# Lessons from a nanobody designed against small ribosomal subunit protein uS15

Target sequence, uS15: MTVSKERKAELTAEFGATPQDTGNPRVQVAILTERIRELTEHMKSHQKDFHTRRGLLMLVGRRRRLLSYIKKNDILEYRELIAKLGIRDNIQ

Starting nanobody, numbered sequentially rather than by an antibody scheme: QLQLVESGGGLVQAGGSLRLSCTASGSMSRAGWFRQGPGKEREFVAVISNSGGSAYYVDSVKGRFTISRDNAKNTLYLQMNSLKSEDTAVYYCAAKPSPETTKQYWGKGTRVTVSS

This is the structural model for those sequences.
Amino acid sequence: MTVSKERKAELTAEFGATPQDTGNPRVQVAILTERIRELTEHMKSHQKDFHTRRGLLMLVGRRRRLLSYIKKNDILEYRELIAKLGIRDNIQ
Amino acid sequence: QLQLVESGGGLVQAGGSLRLSCTASGSMSRAGWFRQGPGKEREFVAVISNSGGSAYYVDSVKGRFTISRDNAKNTLYLQMNSLKSEDTAVYYCAAKPSPETTKQYWGKGTRVTVSS
């Protein structure tokens, strides 16, 4: 389950400061969110795919750490980002 | 430094409306409203983009509250309709002076009391 090159470019343009802003934490959260949703749907019908389940948990952890970083540094950006992406507000 | 002054708070009956304003001493980029109810932590209410083209709300106020801005007047608004007793709080304006900064500034707040 991977996000296509074209889709990554769309997310970078939408969430980054420039179309080349691929390292931006906002862009990384957007990409991770799309991957997490794809893997979550996959797991609904493939509950014994333990390799994919492990990967899903790792992506969720990475997204949580990035969101925590954003929240600590810029609460207004954090609020806009989670609302735009439909992410639950459970970051400490 | 950006100075923010809220106004428009007051006492209103449930079902009523109020419009809050926040006037800034200079330009604002991303800006929003937060509130603190009696005995509660400050909570998010709404955020609006630099251009005013995108706005996002906490679920409890969706459809009732509208955030807007007038960049020529350096002013942020919160239109509050269909007010409920749980909306009783001190409402705070917050804003960043530019998109690049992480420093955000806060107003002193304006009290909204919704009576049953």

All structures and binding outcomes here were computed, and none came from an assay.

## 1. R30K + Y56E + T102N + Q104W

Applied to the starting nanobody, R30K + Y56E + T102N + Q104W yielded a much looser predicted binder. Originally, binder R30 formed a salt bridge with target E80, Y56 lay against target E80, A83 and K84, T102 met target N73, and Q104 met target L76. The candidate could not be placed reliably. A glutamate near target E80 may have been repelled, but no substitution was tested alone. The starting design remained the reference, the best design so far.

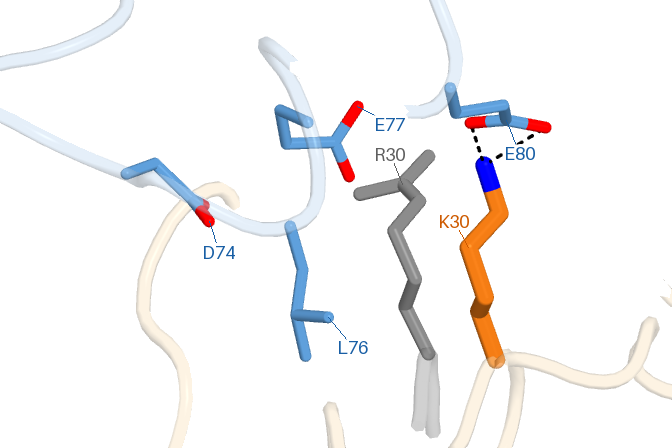
R30K beside target D74, L76, E77 and E80, with the old side chain gray, the new one orange and target residues blue. Here and below, any dashes link polar atoms that lie close in one sampled model; only those that persist from model to model count as bonds in the text.

## 2. A31S + A95V + K96N + Q104K

For A31S + A95V + K96N + Q104K, the predicted verdict was a large loss. In the reference, both alanines only grazed target L76, while binder K96 and Q104 packed against it and K96 paired with target D74. No dependable pose emerged. Neutral asparagine cannot keep that salt bridge, which may explain part of the loss.

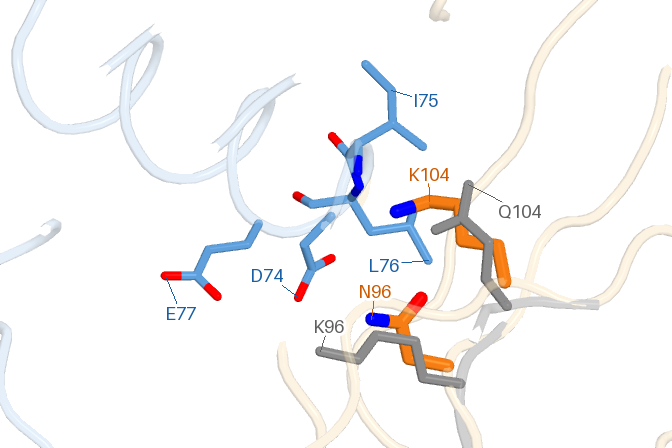
Q104K and K96N, overlaid on the reference pose near target D74, I75, L76 and E77.

## 3. R30Y + S49R + Y56D + Q104V

Placed in the reference, R30Y + S49R + Y56D + Q104V seemed unfavorable to predicted binding. It removed the arginine paired with target E80 and put an acid where binder Y56 had covered that glutamate. Binder S49 had brushed target E80, so an arginine there might have compensated, but the new pose was too uncertain to show any contacts.

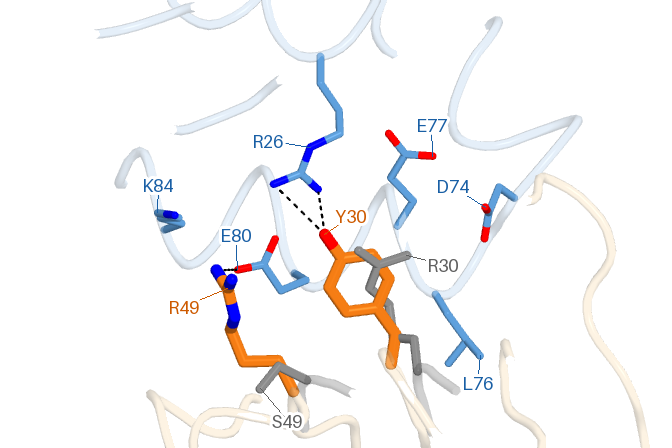
R30Y and S49R with target residues including R26, L76, E77 and E80.

## 4. S49P + Y56R

Benchmarked against the reference, S49P + Y56R ranked far lower for predicted binding. The candidate gave up the tyrosine ring lying on target E80, A83 and K84, and found no convincing placement. Proline restricts the backbone and removes an amide hydrogen, so it might have distorted the binder around position 49. This pairing could not show whether the arginine was itself harmful.

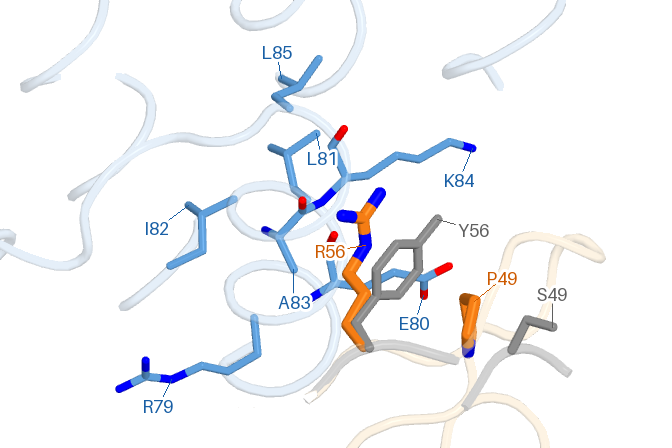
Y56R and S49P, overlaid on the reference pose along target R79 to L85.

## 5. G32F + A94L

What G32F + A94L did, basically, was sharply reduce predicted binding. Binder G32 and A94 had each made only glancing contact with target L76. Larger hydrophobic side chains can fill a gap around a leucine, but only if there is room. These may have crowded it instead, although no trustworthy pose was available to check.

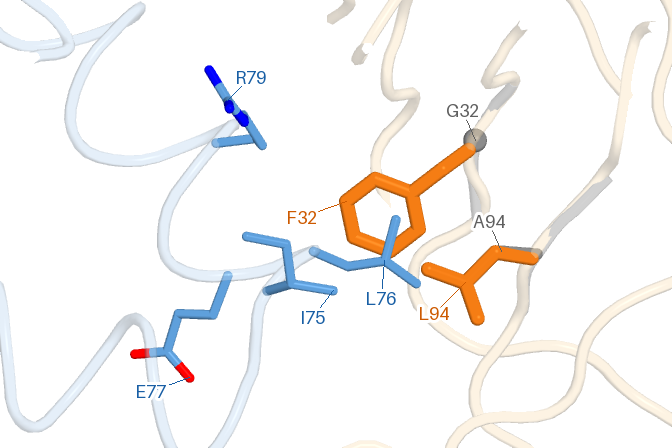
G32F and A94L, overlaid on the reference pose near target I75, L76, E77 and R79.

## 6. S51D + Q104N

Applied to the reference, S51D + Q104N yielded a much tighter predicted binder. Binder Q104 had simply rested on target L76. N104, shorter by one methylene, packed against target D74 and L76 and formed hydrogen bonds to D74 and to the backbone of I75 and L76. The shorter reach apparently put its amide in register with these polar groups.

Binder position 51 made no lasting contact before or after. The contacts therefore pointed to N104, though its effect was not isolated. Both substitutions were carried forward in the new reference.

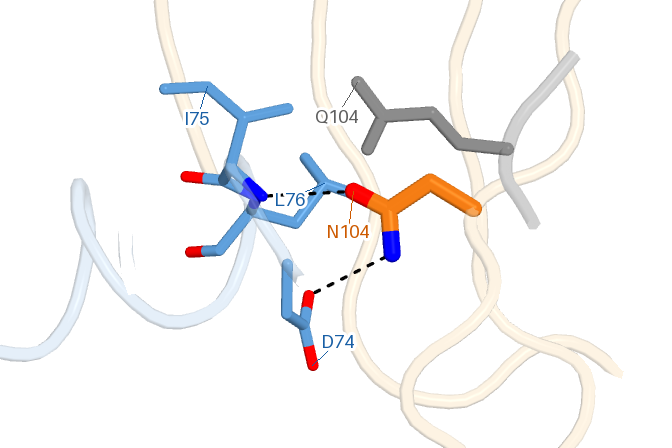
Q104N beside target D74, I75 and L76.

## 7. A55I + T102P

The computed verdict on A55I + T102P was a large loss. Binder position 55 had no stable contact in either form, and position 102 went from brushing target N73 and D74 to brushing only N73. Nearby, binder N104 lost its hydrogen bond to the backbone of target I75, perhaps because proline reshaped the loop. Binder R30 also traded a salt bridge with target E77 for one with D74, and binder V47 moved from target R79 to L76.

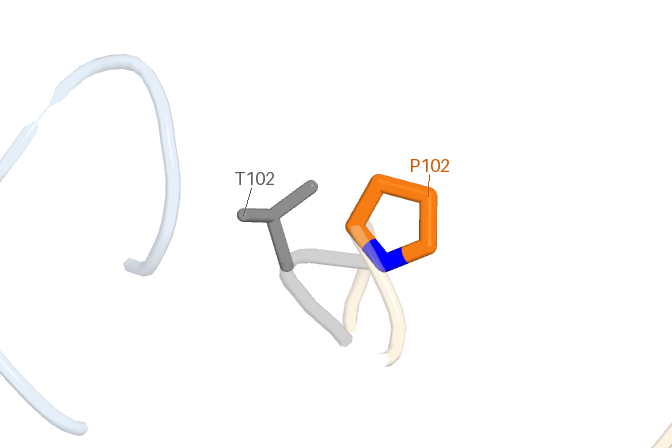
T102P with the earlier binder overlaid on the new pose and no target residue near enough to draw.

## 8. R30K + G32W

In the predictions, R30K + G32W seemed strongly unfavorable to binding. Binder K30 kept the salt bridges to target E77 and E80 but lost arginine's packing against L76, E77 and E80. The new W32 lay on target L76 and E77 and hydrogen-bonded to E80.

Elsewhere, binder F34, V47 and Y56 lost their packing against target I75, R79 and E80, respectively. Binder F34 and R42 gained contacts with target R79, but binder E41 approached the like charge of target D89. The bulky indole probably won its contacts by displacing the rest of the interface.

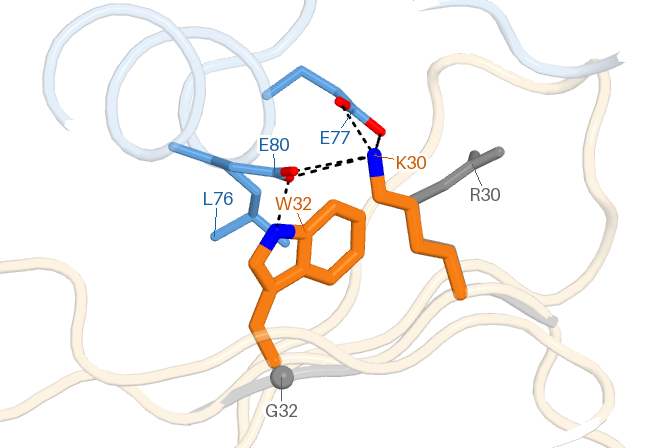
R30K and G32W near target L76, E77 and E80, with the earlier binder overlaid on the new pose.

## 9. R30Y + S49N + Y56E + E100V

Compared with the reference, R30Y + S49N + Y56E + E100V ranked far lower for computed binding. Binder R30 had bridged to target E77 and E80, whereas S49 made little contact and E100 none that persisted. The new arrangement was unresolved. Removing a positive charge and adding a negative one beside those target glutamates plausibly worsened the charge match.

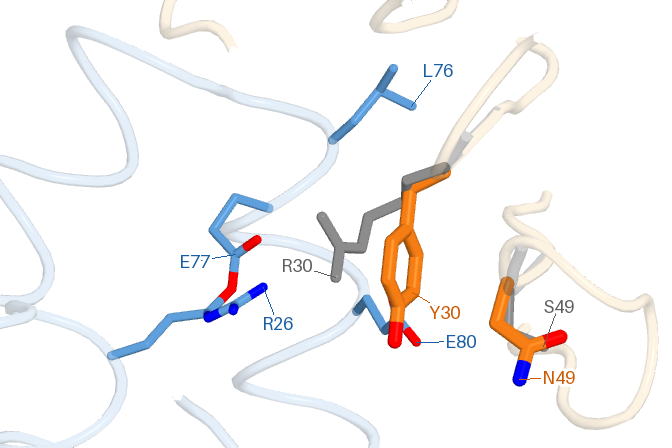
R30Y and S49N, overlaid on the reference pose near target R26, L76, E77 and E80.

## 10. R30K + S49T + A94R + N104H

In essence, R30K + S49T + A94R + N104H greatly reduced predicted binding. In the reference, binder A94 packed against target L76, and N104 hydrogen-bonded along target D74 to L76. The candidate had no reliable pose. A long, charged arginine seemed ill suited to the space beside the leucine, and histidine may not have reproduced the amide's geometry.

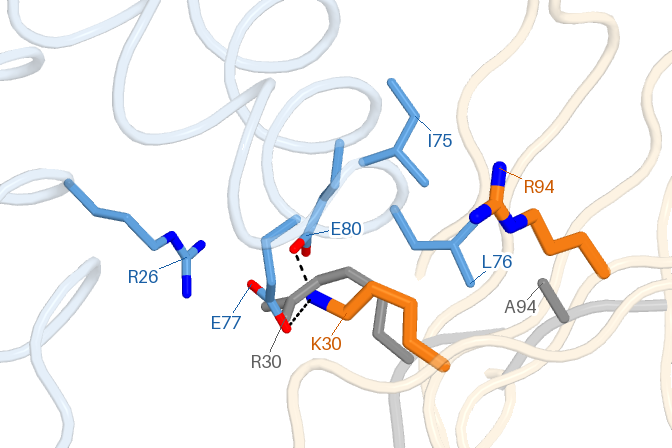
R30K and A94R with target R26, I75, L76, E77 and E80.

## 11. Y56L + A95S

Introducing Y56L + A95S yielded a much looser binder in the predictions. Binder Y56 had spanned target E80, A83 and K84, while A95 scarcely reached target L76. Leucine offers neither tyrosine's flat surface nor a polar tip, and may have suited this partly charged patch poorly. Without a credible pose, the two substitutions could not be told apart.

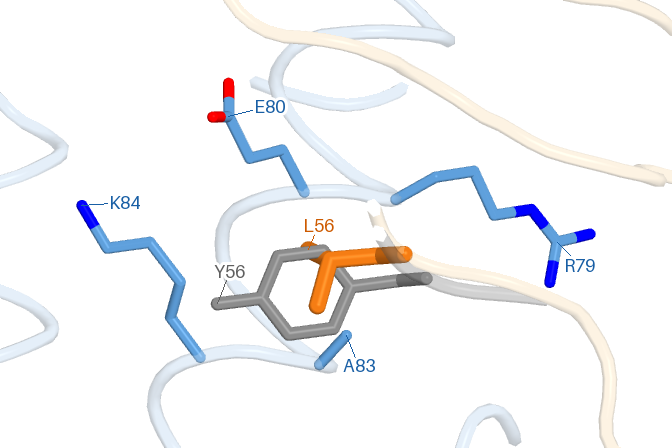
Y56L beside target R79, E80, A83 and K84.

## 12. R30I + N50R + S54T + Y56R

For R30I + N50R + S54T + Y56R, the predicted verdict was a gain. Binder I30 kept the packing against target L76, E77 and E80. It gave up two salt bridges, but also removed a positive charge close to target R26.

Binder R56 packed against target I82 and A83 and hydrogen-bonded to the backbone of I82 and I87, a role suited to a long side chain rich in donors. Binder T54 reached target A83 and K84, where serine had made no regular contact, and S49 settled against target E80. Binder position 50 remained unengaged.

Y56R had also appeared in candidate 4, so its companions evidently mattered. All four substitutions entered the reference, with none individually credited.

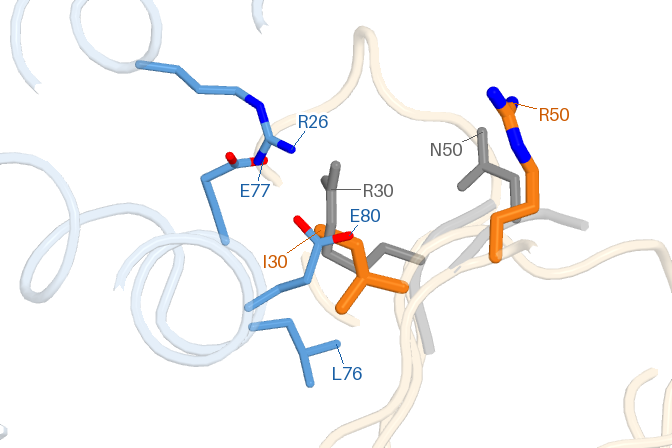
R30I and N50R with target R26, L76, E77 and E80.

## 13. P99R + E100P

Placed in the reference, P99R + E100P seemed favorable to predicted binding. Neither position touched the target consistently, before or after. However, binder R50 gained a salt bridge with target E77, along with packing and a backbone hydrogen bond to target E80, while binder V47 lost its packing against E80.

Moving the proline may have altered the loop, and a more positive binder may have suited this acidic site, but the contacts did not explain how the effect reached R50. Both substitutions were carried forward.

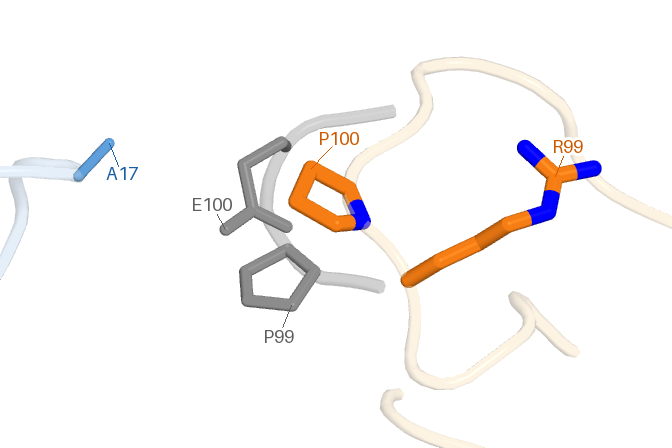
E100P and P99R with target A17.

## 14. I30H + R50Y

Benchmarked against the updated reference, I30H + R50Y ranked far lower for predicted binding. Binder I30 had covered target L76, E77 and E80, and R50 had formed salt bridges with both glutamates. The candidate's placement was uncertain. Tyrosine cannot supply that charge pairing, and polar histidine may have been a poorer neighbor for the leucine.

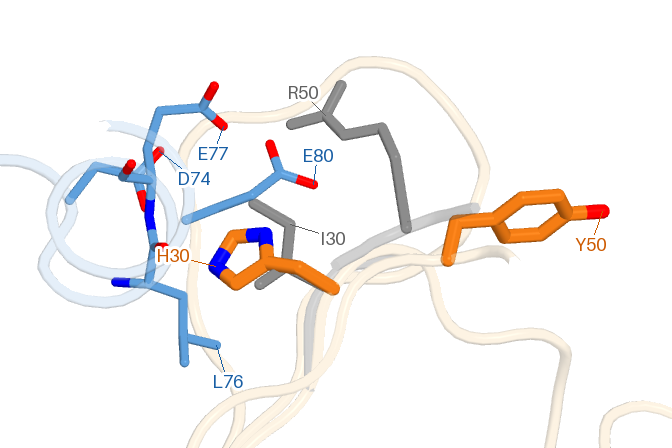
I30H and R50Y, overlaid on the reference pose near target D74, L76, E77 and E80.

## 15. T54D + A95K

What T54D + A95K did was markedly reduce computed binding. Binder T54 had rested on target A83 and K84, and A95 had only skimmed target L76. Aspartate might have paired with the target lysine, but no well-defined complex supported this. Losing threonine's methyl group or fitting a long, charged residue into position 95 could each have been costly.

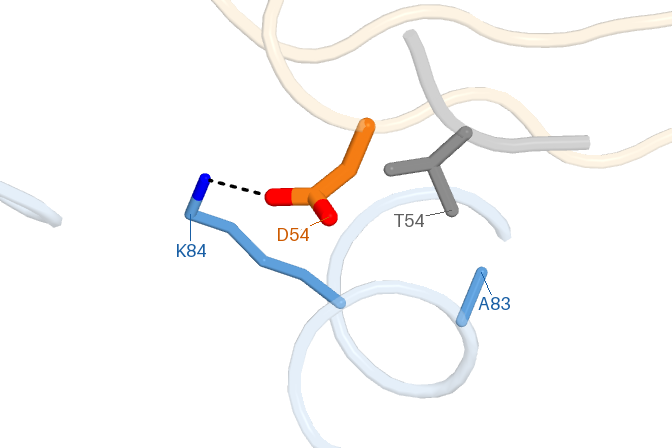
T54D beside target A83 and K84.

## 16. T102R + N104K

Applied to the reference, T102R + N104K yielded a far looser predicted binder. Both original residues had contacted target D74, so positive charges could look attractive here. Yet binder N104 had also bonded to the backbone of target I75 and L76. An amide both donates and accepts hydrogen bonds, whereas the longer lysine side chain only donates. Geometry may have outweighed charge, though the new contacts could not be established.

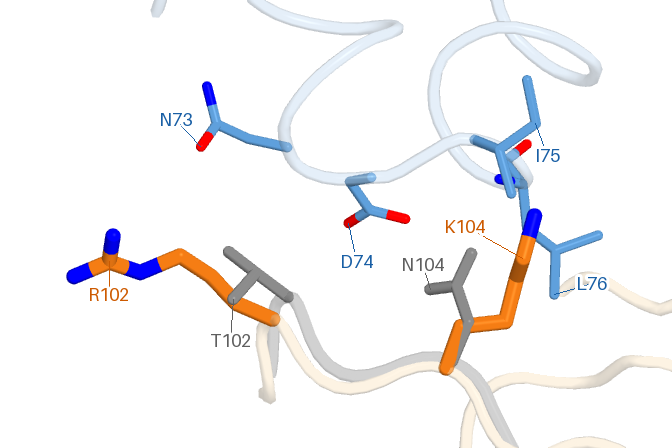
N104K and T102R, overlaid on the reference pose along target N73 to L76.

## 17. S49K + R50Y + R56H + N104M

The computed verdict on S49K + R50Y + R56H + N104M was a large loss. Binder K49 still packed against target E80 but sat near the positive target R26, and Y50 retained none of arginine's contacts. Binder H56 lay on target E80, A83 and K84, and M104 on target I75 and L76, but both positions lost their hydrogen bonds.

Binder T54 also lost its packing, and D51 lost a salt bridge that it had by then formed with target K84. Packing at positions 56 and 104 apparently could not make up for the missing polar contacts.

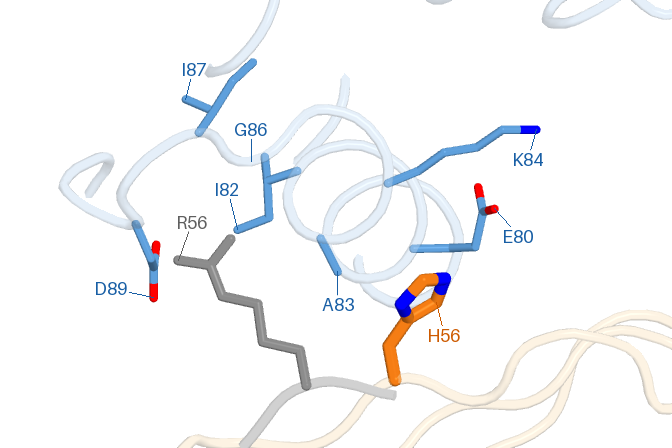
R56H with target residues including E80, I82, A83, K84 and I87.

## 18. I30T + D51S + T102P + N104H

Placed in the reference, I30T + D51S + T102P + N104H seemed highly unfavorable to predicted binding. It shrank the side chain lying on target L76, E77 and E80, removed the acid paired with target K84, and replaced two residues contacting target D74. No secure pose resulted. T102P and N104H had each appeared in earlier losses, which cast suspicion on them without isolating either.

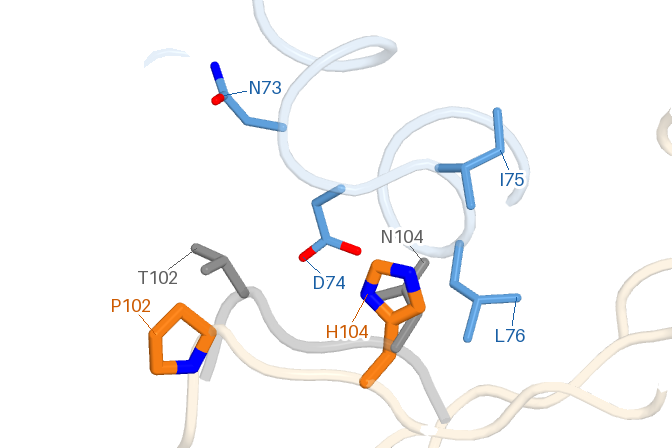
N104H and T102P beside target N73, D74, I75 and L76.

## The best design and what the target favored

Candidate 13 was the best overall, with a confidently modelled interface and far better predicted binding than the start. It carried R30I + N50R + S51D + S54T + Y56R + P99R + E100P + Q104N.

Final sequence: QLQLVESGGGLVQAGGSLRLSCTASGSMSIAGWFRQGPGKEREFVAVISRDGGTARYVDSVKGRFTISRDNAKNTLYLQMNSLKSEDTAVYYCAAKPSRPTTKNYWGKGTRVTVSS

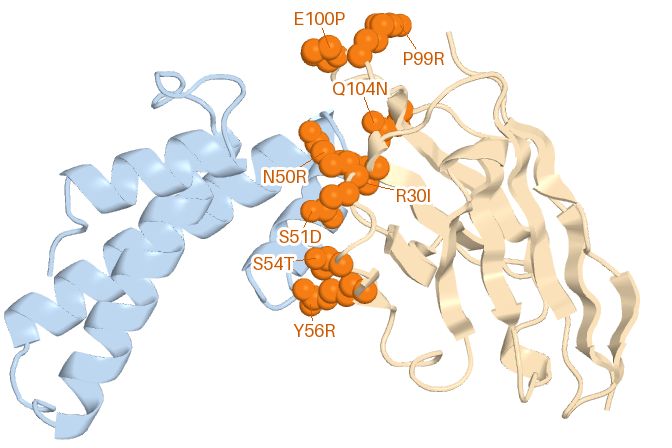
The whole final complex, with the target pale blue, the binder pale orange and side chains that differ from the start as orange spheres.

The predictions favored close hydrophobic packing around L76 on the target helix, supplied by binder I30, F34 and a small A94, with binder F44 and V47 against target R79. At either end of this site, they favored side chains that hydrogen-bond to the target backbone: a short amide at binder position 104 for target I75 and L76, and a long arginine at binder position 56 for target I82 and I87.

They also favored well-placed charges, pairing binder K96 with target D74, R50 with target E77 and E80, and D51 with target K84. Small polar residues completed the packing, with binder S49 on target E80, T54 on target A83 and K84, and T102 on target D74.

The predictions disfavored candidates with bulk at binder positions 32 or 94, an acid at 56, proline at 49 or 102, or replacements for A95, R50 or N104. Because every candidate combined substitutions, these preferences remained inferences, and each could depend on the residues around it.